# Recognizing a polar helical surface on a GatB/YqeY domain

A surface rich in charged and amide side chains is difficult to bind because water already solvates it well. A binder must replace each displaced water with a well-placed partner while finding what nonpolar surface it can cover. The GatB/YqeY domain-containing protein of Oceaniferula flavus posed this problem at a largely helical site.

Target sequence: MSSLTNTILEDMKTAMRERNKAALNVLRALKTAITNAAIEKSGAGTELPDNEVINIIRKQIKQRQDSIEQFENAGRAELAETEKEEIIVLETYLPAAMSQEEIEAAVDAAIAESAAESRKDIGKVMNILQEKTGGRADGKTLSQAVMKRLS

Starting 65-residue minibinder: PSADEGLSEEERRDAEDAEARQQLRVMLALLDKIEKRGSPEERRLAREAREALIDLRQARAEALQ

Predicted starting complex, target first:
């Protein structure tokens, strides 16, 4: 089973072969961000888990959304178009969002696995949740669900 | 050597443009923070800098056509 990073690298090669400029440019930027995050975490050559790659993708999308807003507010909507095309590519790598039922089940399992008893244990629970959810739920939603259970 | 080696000048320019666009995204985000938290003079300067950066981005886009 290939990692998300490996999928991105293979898609870069395909985009180059097909001369797909928008895909190649965004995937190259994404690879750079993944590499930098890996170096910062554990040193060069460490592969990030897929959930951390997904978080990087969400940040890349947010940056482009912010720029789109600024270009459109300045009356330069044509500059925003390139950013919108790149967002479409980035979104293809995001997993389907978790349902509320899936979120609650994951939280219950993480609390049980960590033997958490109080809000002082939230760090342990959140570490397990990061692995179990694979980036399919945002951290604020997860932490709120954990805090409801550990009150 | 594979077909993936030896990028054309067009491909190299596209990569340089993509890097410049990334730097612009970072700079625009910083200017947005200044507009939210700065003094009246800092906010004015940030608006002027944003306009200049967007004009530069436009000129580069036209030059690459």
């Amino acid at each position: 089973m290939s990692s998300l990073t490996n999928t991105i690298l293979e898609d870069m090669k395909t985009a180059m072969r097909e001369r797909n400029k928008a895909a190649l440019n965004v995937l190259r930027a994404l690879k750079t961000a993944i590499t930098n995050a890996a170096i910062e975490k554990s040193g060069a050559g460490t592969e990030l888990p897929d959930n951390e790659v997904i978080n990087i993708i969400r940040k890349q999308i947010k940056q482009r959304q912010d720029s789109i807003e600024q270009f459109e507010n300045a009356g330069r909507a044509e500059l925003a178009e390139t950013e919108k095309e790149e967002i479409i590519v980035l979104e293809t790598y995001l997993p389907a969002a978790m349902s509320q039922e899936e979120i609650e089940a994951a939280v219950d399992a993480a609390i049980a696995e960590s033997a958490a008893e109080s809000r002082k244990d939230i760090g342990k629970v959140m570490n397990i949740l990061q692995e179990k959810t694979g980036g399919r739920a945002d951290g604020k939603t997860l932490s709120q669900a954990v805090m409801k259970r550990l009150s | 050597p594979s077909a993936d080696e030896g990028l054309s000048e067009e491909e190299r320019r596209d990569a340089e443009d993509a890097e410049a666009r990334q730097q612009l995204r970072v700079m625009l985000a910083l200017l947005d923070k200044i507009e939210k938290r700065g003094s009246p003079e800092e906010r004015r300067l940030a608006r002027e800098a944003r306009e200049a950066l967007i004009d530069l981005r436009q000129a580069r886009a036209e030059a690459l056509q």

Every structure and every effect on binding described here came from computational prediction, not measurement. In each round, edits were made to the parent, the best binder up to that point.

## The first helix and its charged partners

Round 1 introduced A18T/D32R into the binder's first helix. A18 had rested against target N25, and D32 had only grazed target Q70. Predicted binding was improved, and this design became the parent. T18 lay against target A29, while R32 packed along target D66, E69 and Q70, forming salt bridges with the acidic residues. Binder R50 lost its hydrogen bond to target Q70. Placing a positive charge beside an acidic patch was the likely benefit, although the edits were not tested separately.

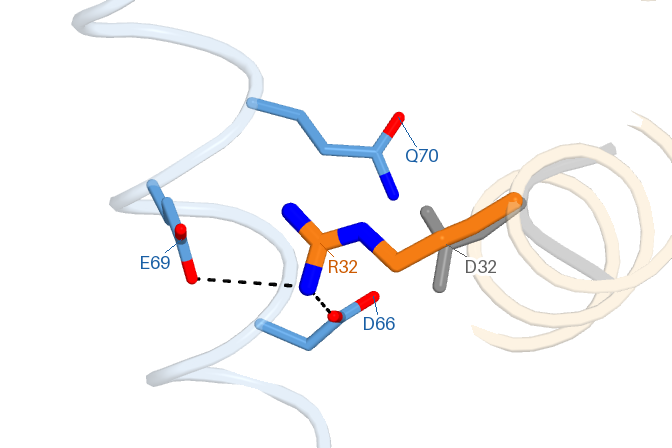
D32R is shown with target D66, E69 and Q70, with the old side chain gray, the new one orange and target residues blue. Each close-up shows one of several predicted models, with close polar atoms joined by dashes; the text follows the consensus of the predictions, so the two can differ.

In round 2, R21K/V26P changed an arginine that bridged to target E83 and E86 and a valine that brushed target Q63. The result was a far poorer predicted binder and was discarded. No reliable bound arrangement emerged. Proline cannot donate a backbone hydrogen bond and may have disrupted the helix, but the lysine's share was unresolved.

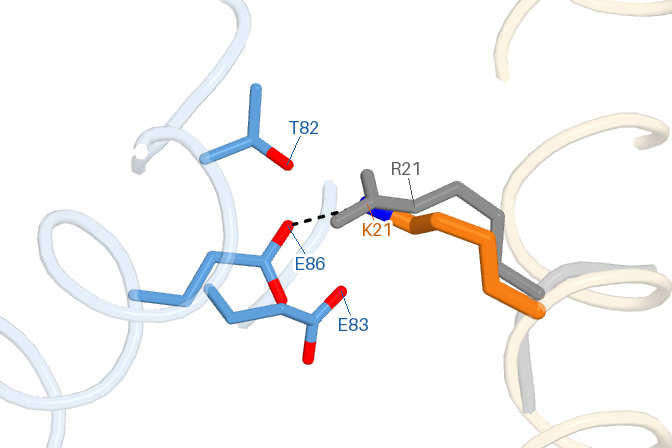
R21K is shown with target T82, E83 and E86.

Round 3 combined E10D/R32K. Binder E10 had paired with target K21, and R32 with target D66 and E69. Predicted binding was essentially unchanged, so the parent stayed. D10 made no lasting contact, while K32 kept the bridge to target E69 and the packing on Q70. The lost pairings with target K21 and D66 were apparently dispensable.

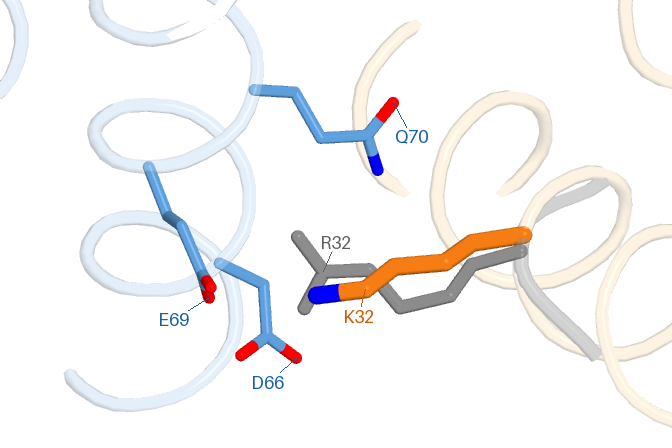
R32K is shown with target D66, E69 and Q70.

## The margins of the interface

Round 4 tested A15G/Q58F. Binder A15 had packed against target R28, and Q58, in the second helix, had hydrogen-bonded to target E78. Predicted binding was reduced, and neither edit was kept. G15 scarcely reached target R28, and F58 leaned on target R76 without the hydrogen bond. Either lost contact could have mattered, as could glycine's weak helix propensity.

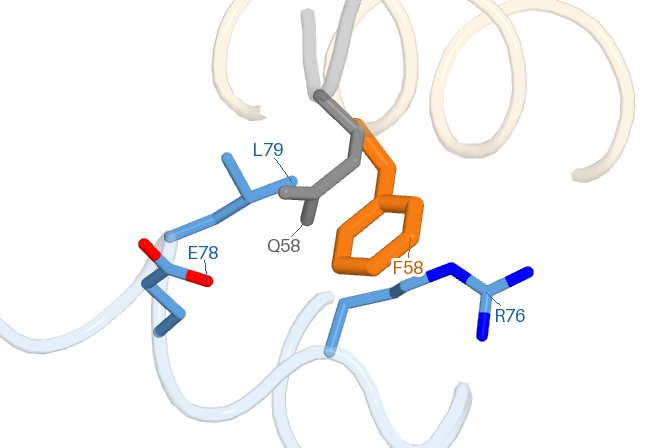
Q58F is shown with target R76, E78 and L79.

Round 5 made D4F/E48Q, at positions with no consistent target contact. This design was a better predicted binder and became the parent, retaining A18T/D32R. Neither new residue engaged the target steadily, so contacts did not explain the gain. Removing negative charge might have suited the partly acidic site.

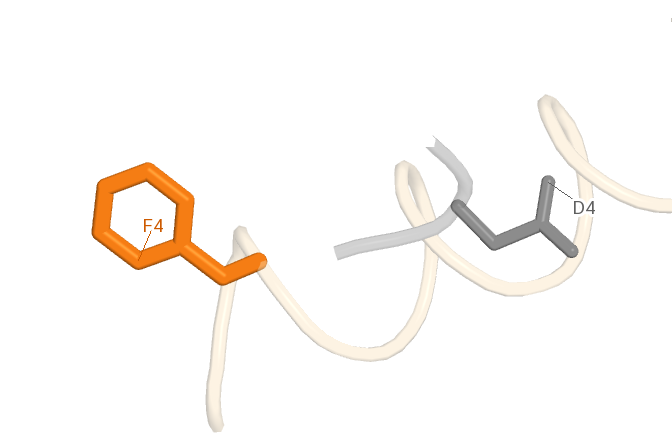
D4F is shown with the old binder laid onto the new pose and no target residue close enough to draw.

## Around target F71, E83 and E86

Round 6 paired R21K/R37T. Binder R21 had bridged to target E83 and E86, whereas R37 had no regular partner. Predicted binding was reduced, and the parent was retained. K21 bridged only to target E86, and T37 stayed out of contact. The lost pairing with E83 or the lost positive charge at binder position 37 could have contributed.

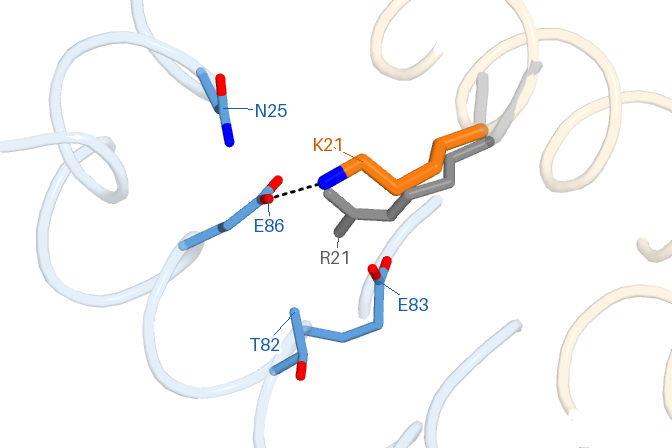
R21K is shown with target N25, T82, E83 and E86.

In round 7, D17F/R57I replaced an aspartate without steady contacts and an arginine lying on target F71 and L79. The outcome was a poorer predicted binder, which was set aside. F17 found no partner, I57 preserved the packing, and binder Q58 gained contact with target L79. These contacts left the decline unexplained, though arginine's charge may have been useful near target E83.

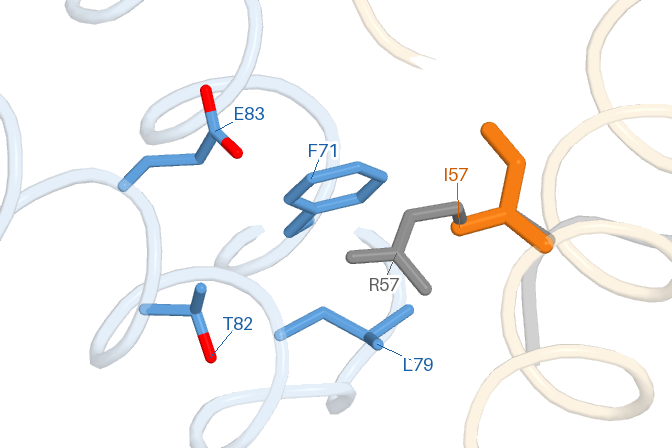
R57I is shown with target F71, L79, T82 and E83.

Round 8 tried A20F/R21K, changing an alanine that made no stable contact and the arginine paired with target E83 and E86. Predicted binding held about level, and the parent remained. F20 did not engage, and K21 again bridged only to target E86. However, binder R57 now bridged to target E83, T18 hydrogen-bonded to target R28, and R32 packed on target D66, perhaps in compensation. Lysine could thus be tolerated at position 21, which cast more suspicion on V26P and R37T in the earlier pairings.

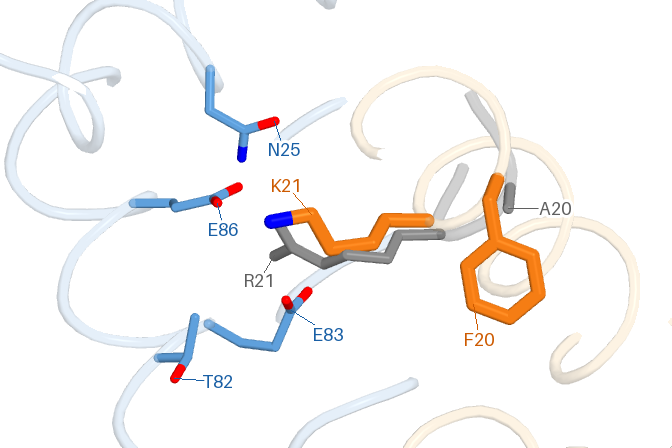
R21K and A20F are shown with target N25, T82, E83 and E86.

## The central contact and its flanks

Round 9 introduced L28N/D55Q. Binder L28 had packed on target F71 and made a backbone hydrogen bond with target Q70, while D55 had bridged to target R76. Predicted binding was sharply reduced, and the edits were dropped. N28 hydrogen-bonded to target Q70 but no longer covered F71, and Q55 lost its partner. Binder R57 left target L79 for hydrogen bonds to S67 and Q70, and packing was lost between binder I54 and target R76 and between binder R32 and target Q70. New polar contacts apparently could not replace the lost packing and charge pairing.

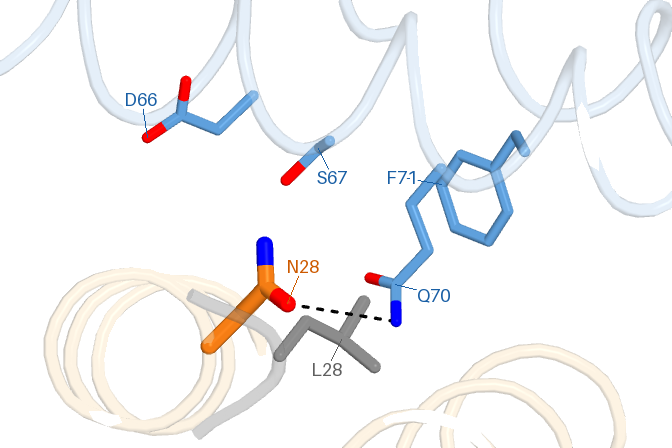
L28N is shown with target D66, S67, Q70 and F71.

Round 10 examined E10W/Q58M. Binder E10 had packed and paired with target K21, and in this parent Q58 only skimmed target R76, E78 and L79. The variant was a much poorer predicted binder and was not kept. W10 still packed on target K21, without a salt bridge, and M58 packed on the residues that glutamine had skimmed. Binder L24, L28 and R32 also gained packing, so contacts explained the result poorly. Since round 3 had tolerated losing the K21 bridge, greasy side chains in polar surroundings were a more plausible cause.

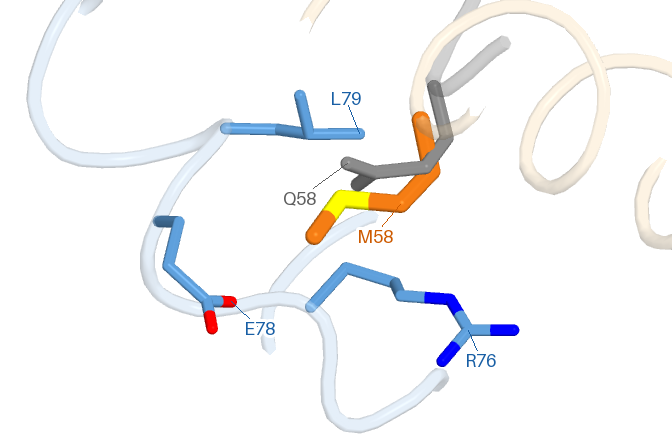
Q58M is shown with target R76, E78 and L79.

In round 11, E10D/A15I altered the binder's partners for target K21 and R28, respectively. There was no appreciable change in predicted binding, and the parent stood. D10 again lost touch with target K21, while I15 packed on R28 as alanine had. This edge seemed to accept extra bulk at position 15 without rewarding it.

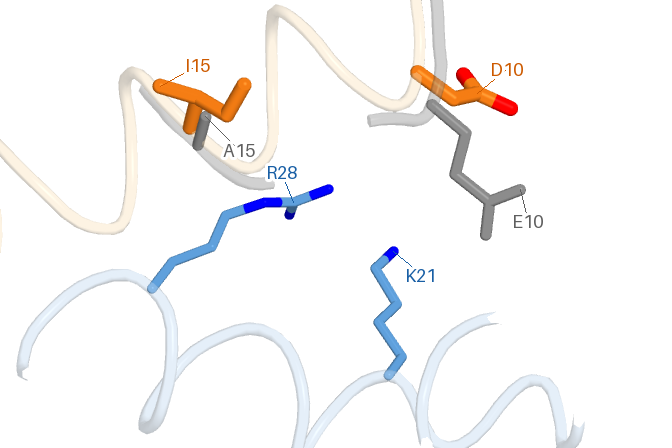
A15I and E10D are shown with target K21 and R28.

Round 12 applied L28A/R32L to the leucine covering target F71 and the arginine bridging to target D66 and E69. Predicted binding was greatly reduced, and the design was abandoned. Both replacements made only glancing contact with target Q70. Binder R25 lost its packing on target Q63, and R57 again moved from target L79 to S67, while binder Q58 picked up L79. Alanine was probably too short to reach the ring, and leucine could not complement the acids, but their costs could not be separated.

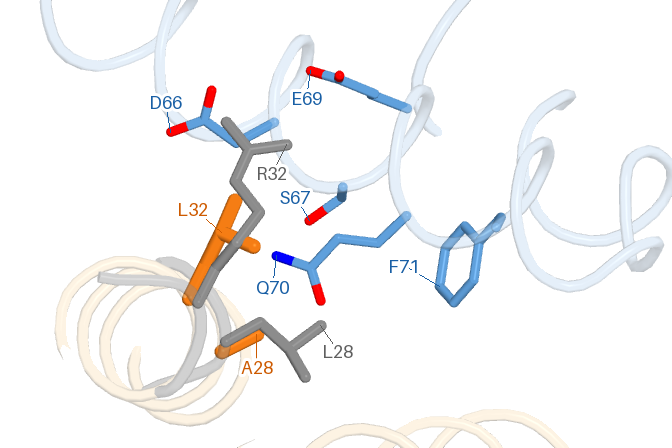
R32L and L28A are shown with target D66, S67, E69, Q70 and F71.

Round 13 carried E11M/L28P. Binder E11 had lightly touched target M16 and R28, and L28 had engaged target Q70 and F71. A far poorer predicted binder resulted, leaving the parent in place. The complex could not be modelled with confidence. Proline was the likelier cause, since it would both strain the helix and remove the leucine side chain.

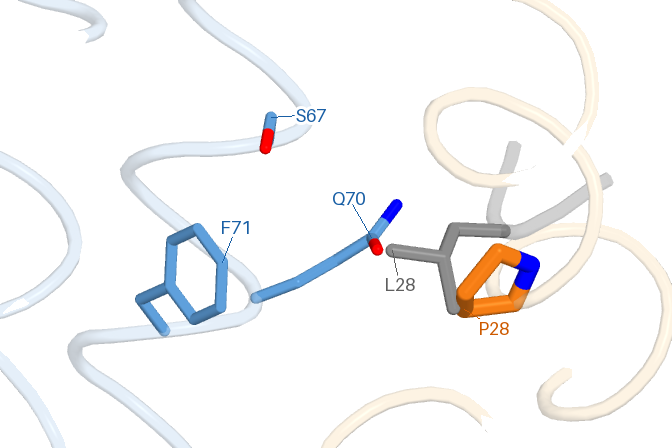
L28P is shown with target S67, Q70 and F71.

## The arginines facing target E83 and E86

Round 14 made D14E/R21E. Binder D14 had only fleeting contact with target K21, N25 and R28, while R21 had paired with target E83 and E86. Predicted binding was severely reduced, and both edits were discarded. No dependable pose was found. Repulsion between binder E21 and the target's glutamates seemed a likelier reason than the conservative change at position 14.

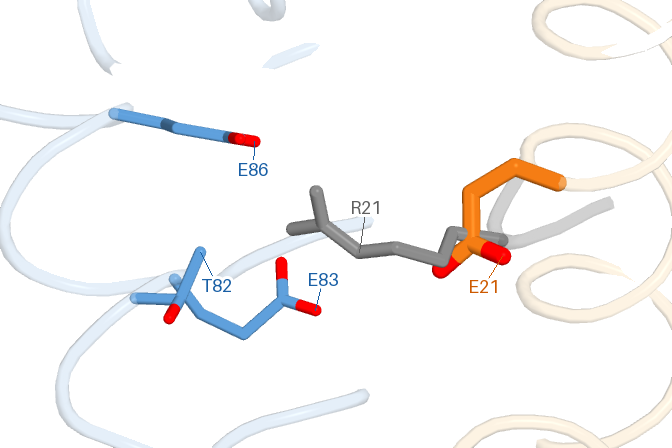
R21E is shown with target T82, E83 and E86.

In round 15, R21Y/D55E changed the same arginine and the aspartate paired with target R76. This was a markedly poorer predicted binder, so the parent was kept. Y21 offered only a hydrogen bond to target E83, E55 hardly reached target R76, and binder R25 lost its packing on target Q63. A neutral hydroxyl probably substituted poorly for a cation, and the longer acid may have been misaligned despite keeping its charge.

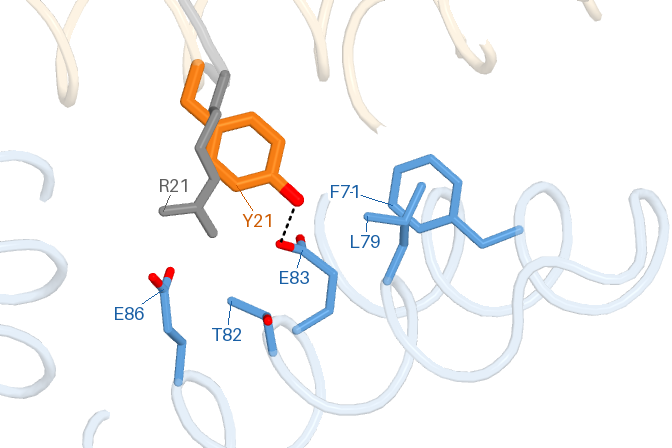
R21Y is shown with target F71, L79, T82, E83 and E86.

Round 16 tested R25Y/R57T. Binder R25 had bridged to target E83 and E86 and packed on Q63 and R64, despite sharing the latter's charge. Binder R57 had covered target F71 and L79. Predicted binding was strongly reduced, and the edits were not adopted. Y25 packed on target R64, S67 and E83 and hydrogen-bonded to E83, while T57 barely reached its former partners. Binder Q22 traded its hydrogen bond to target Q63 for packing on A29. Relieving the like-charge contact apparently did not offset the lost salt bridges and packing.

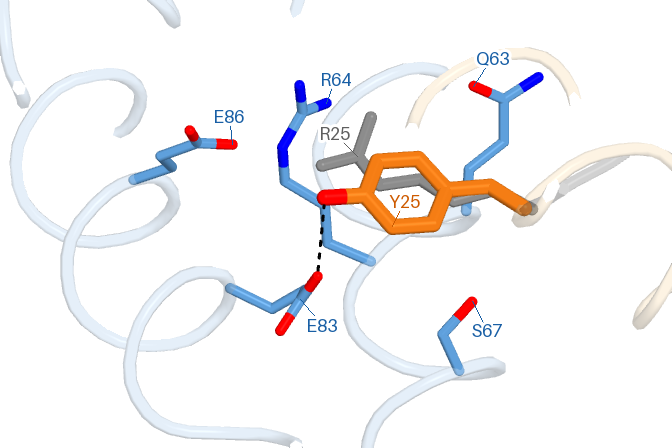
R25Y is shown with target Q63, R64, S67, E83 and E86.

## What the target wants from a binder

The best design came from round 5 and carried D4F/A18T/D32R/E48Q. It was a far better predicted binder than the start, with a confidently modelled interface.

Final sequence: PSAFEGLSEEERRDAEDTEARQQLRVMLALLRKIEKRGSPEERRLARQAREALIDLRQARAEALQ

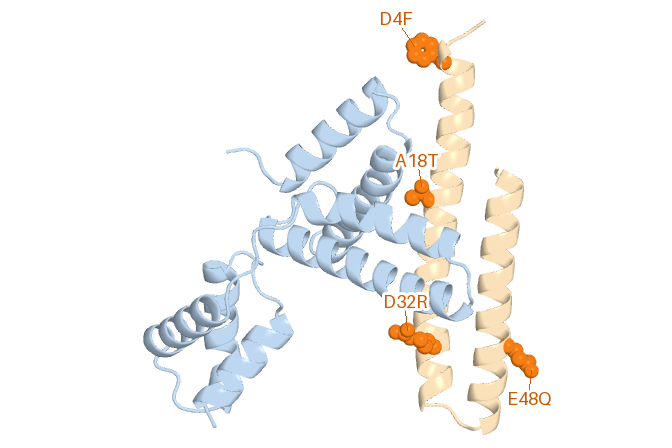
The final complex is shown with the target pale blue, the binder pale orange and side chains that differ from the start as orange spheres.

Because edits came in pairs, preferences at single positions remained inferences. The predictions favored positive charge at binder positions 21 and 25, facing target E83 and E86, and at position 32, facing target D66 and E69. Arginine served at each, and lysine could be tolerated at 21 or 32. They also favored covering target F71 with binder L28, I54 and the long side chain of R57, and pairing the short acid D55 with target R76. Binder Q22 supplied a hydrogen bond to target Q63, whereas the salt bridge from binder E10 to target K21 appeared optional.

The predictions disfavored designs with proline within the first helix, an acid at position 21, tyrosine in place of R21 or R25, a small or polar residue at 28, or a hydrophobic residue at 58. Extra packing alone did not improve predicted binding. The favored pattern was a compact nonpolar contact surrounded by complementary charges of suitable reach.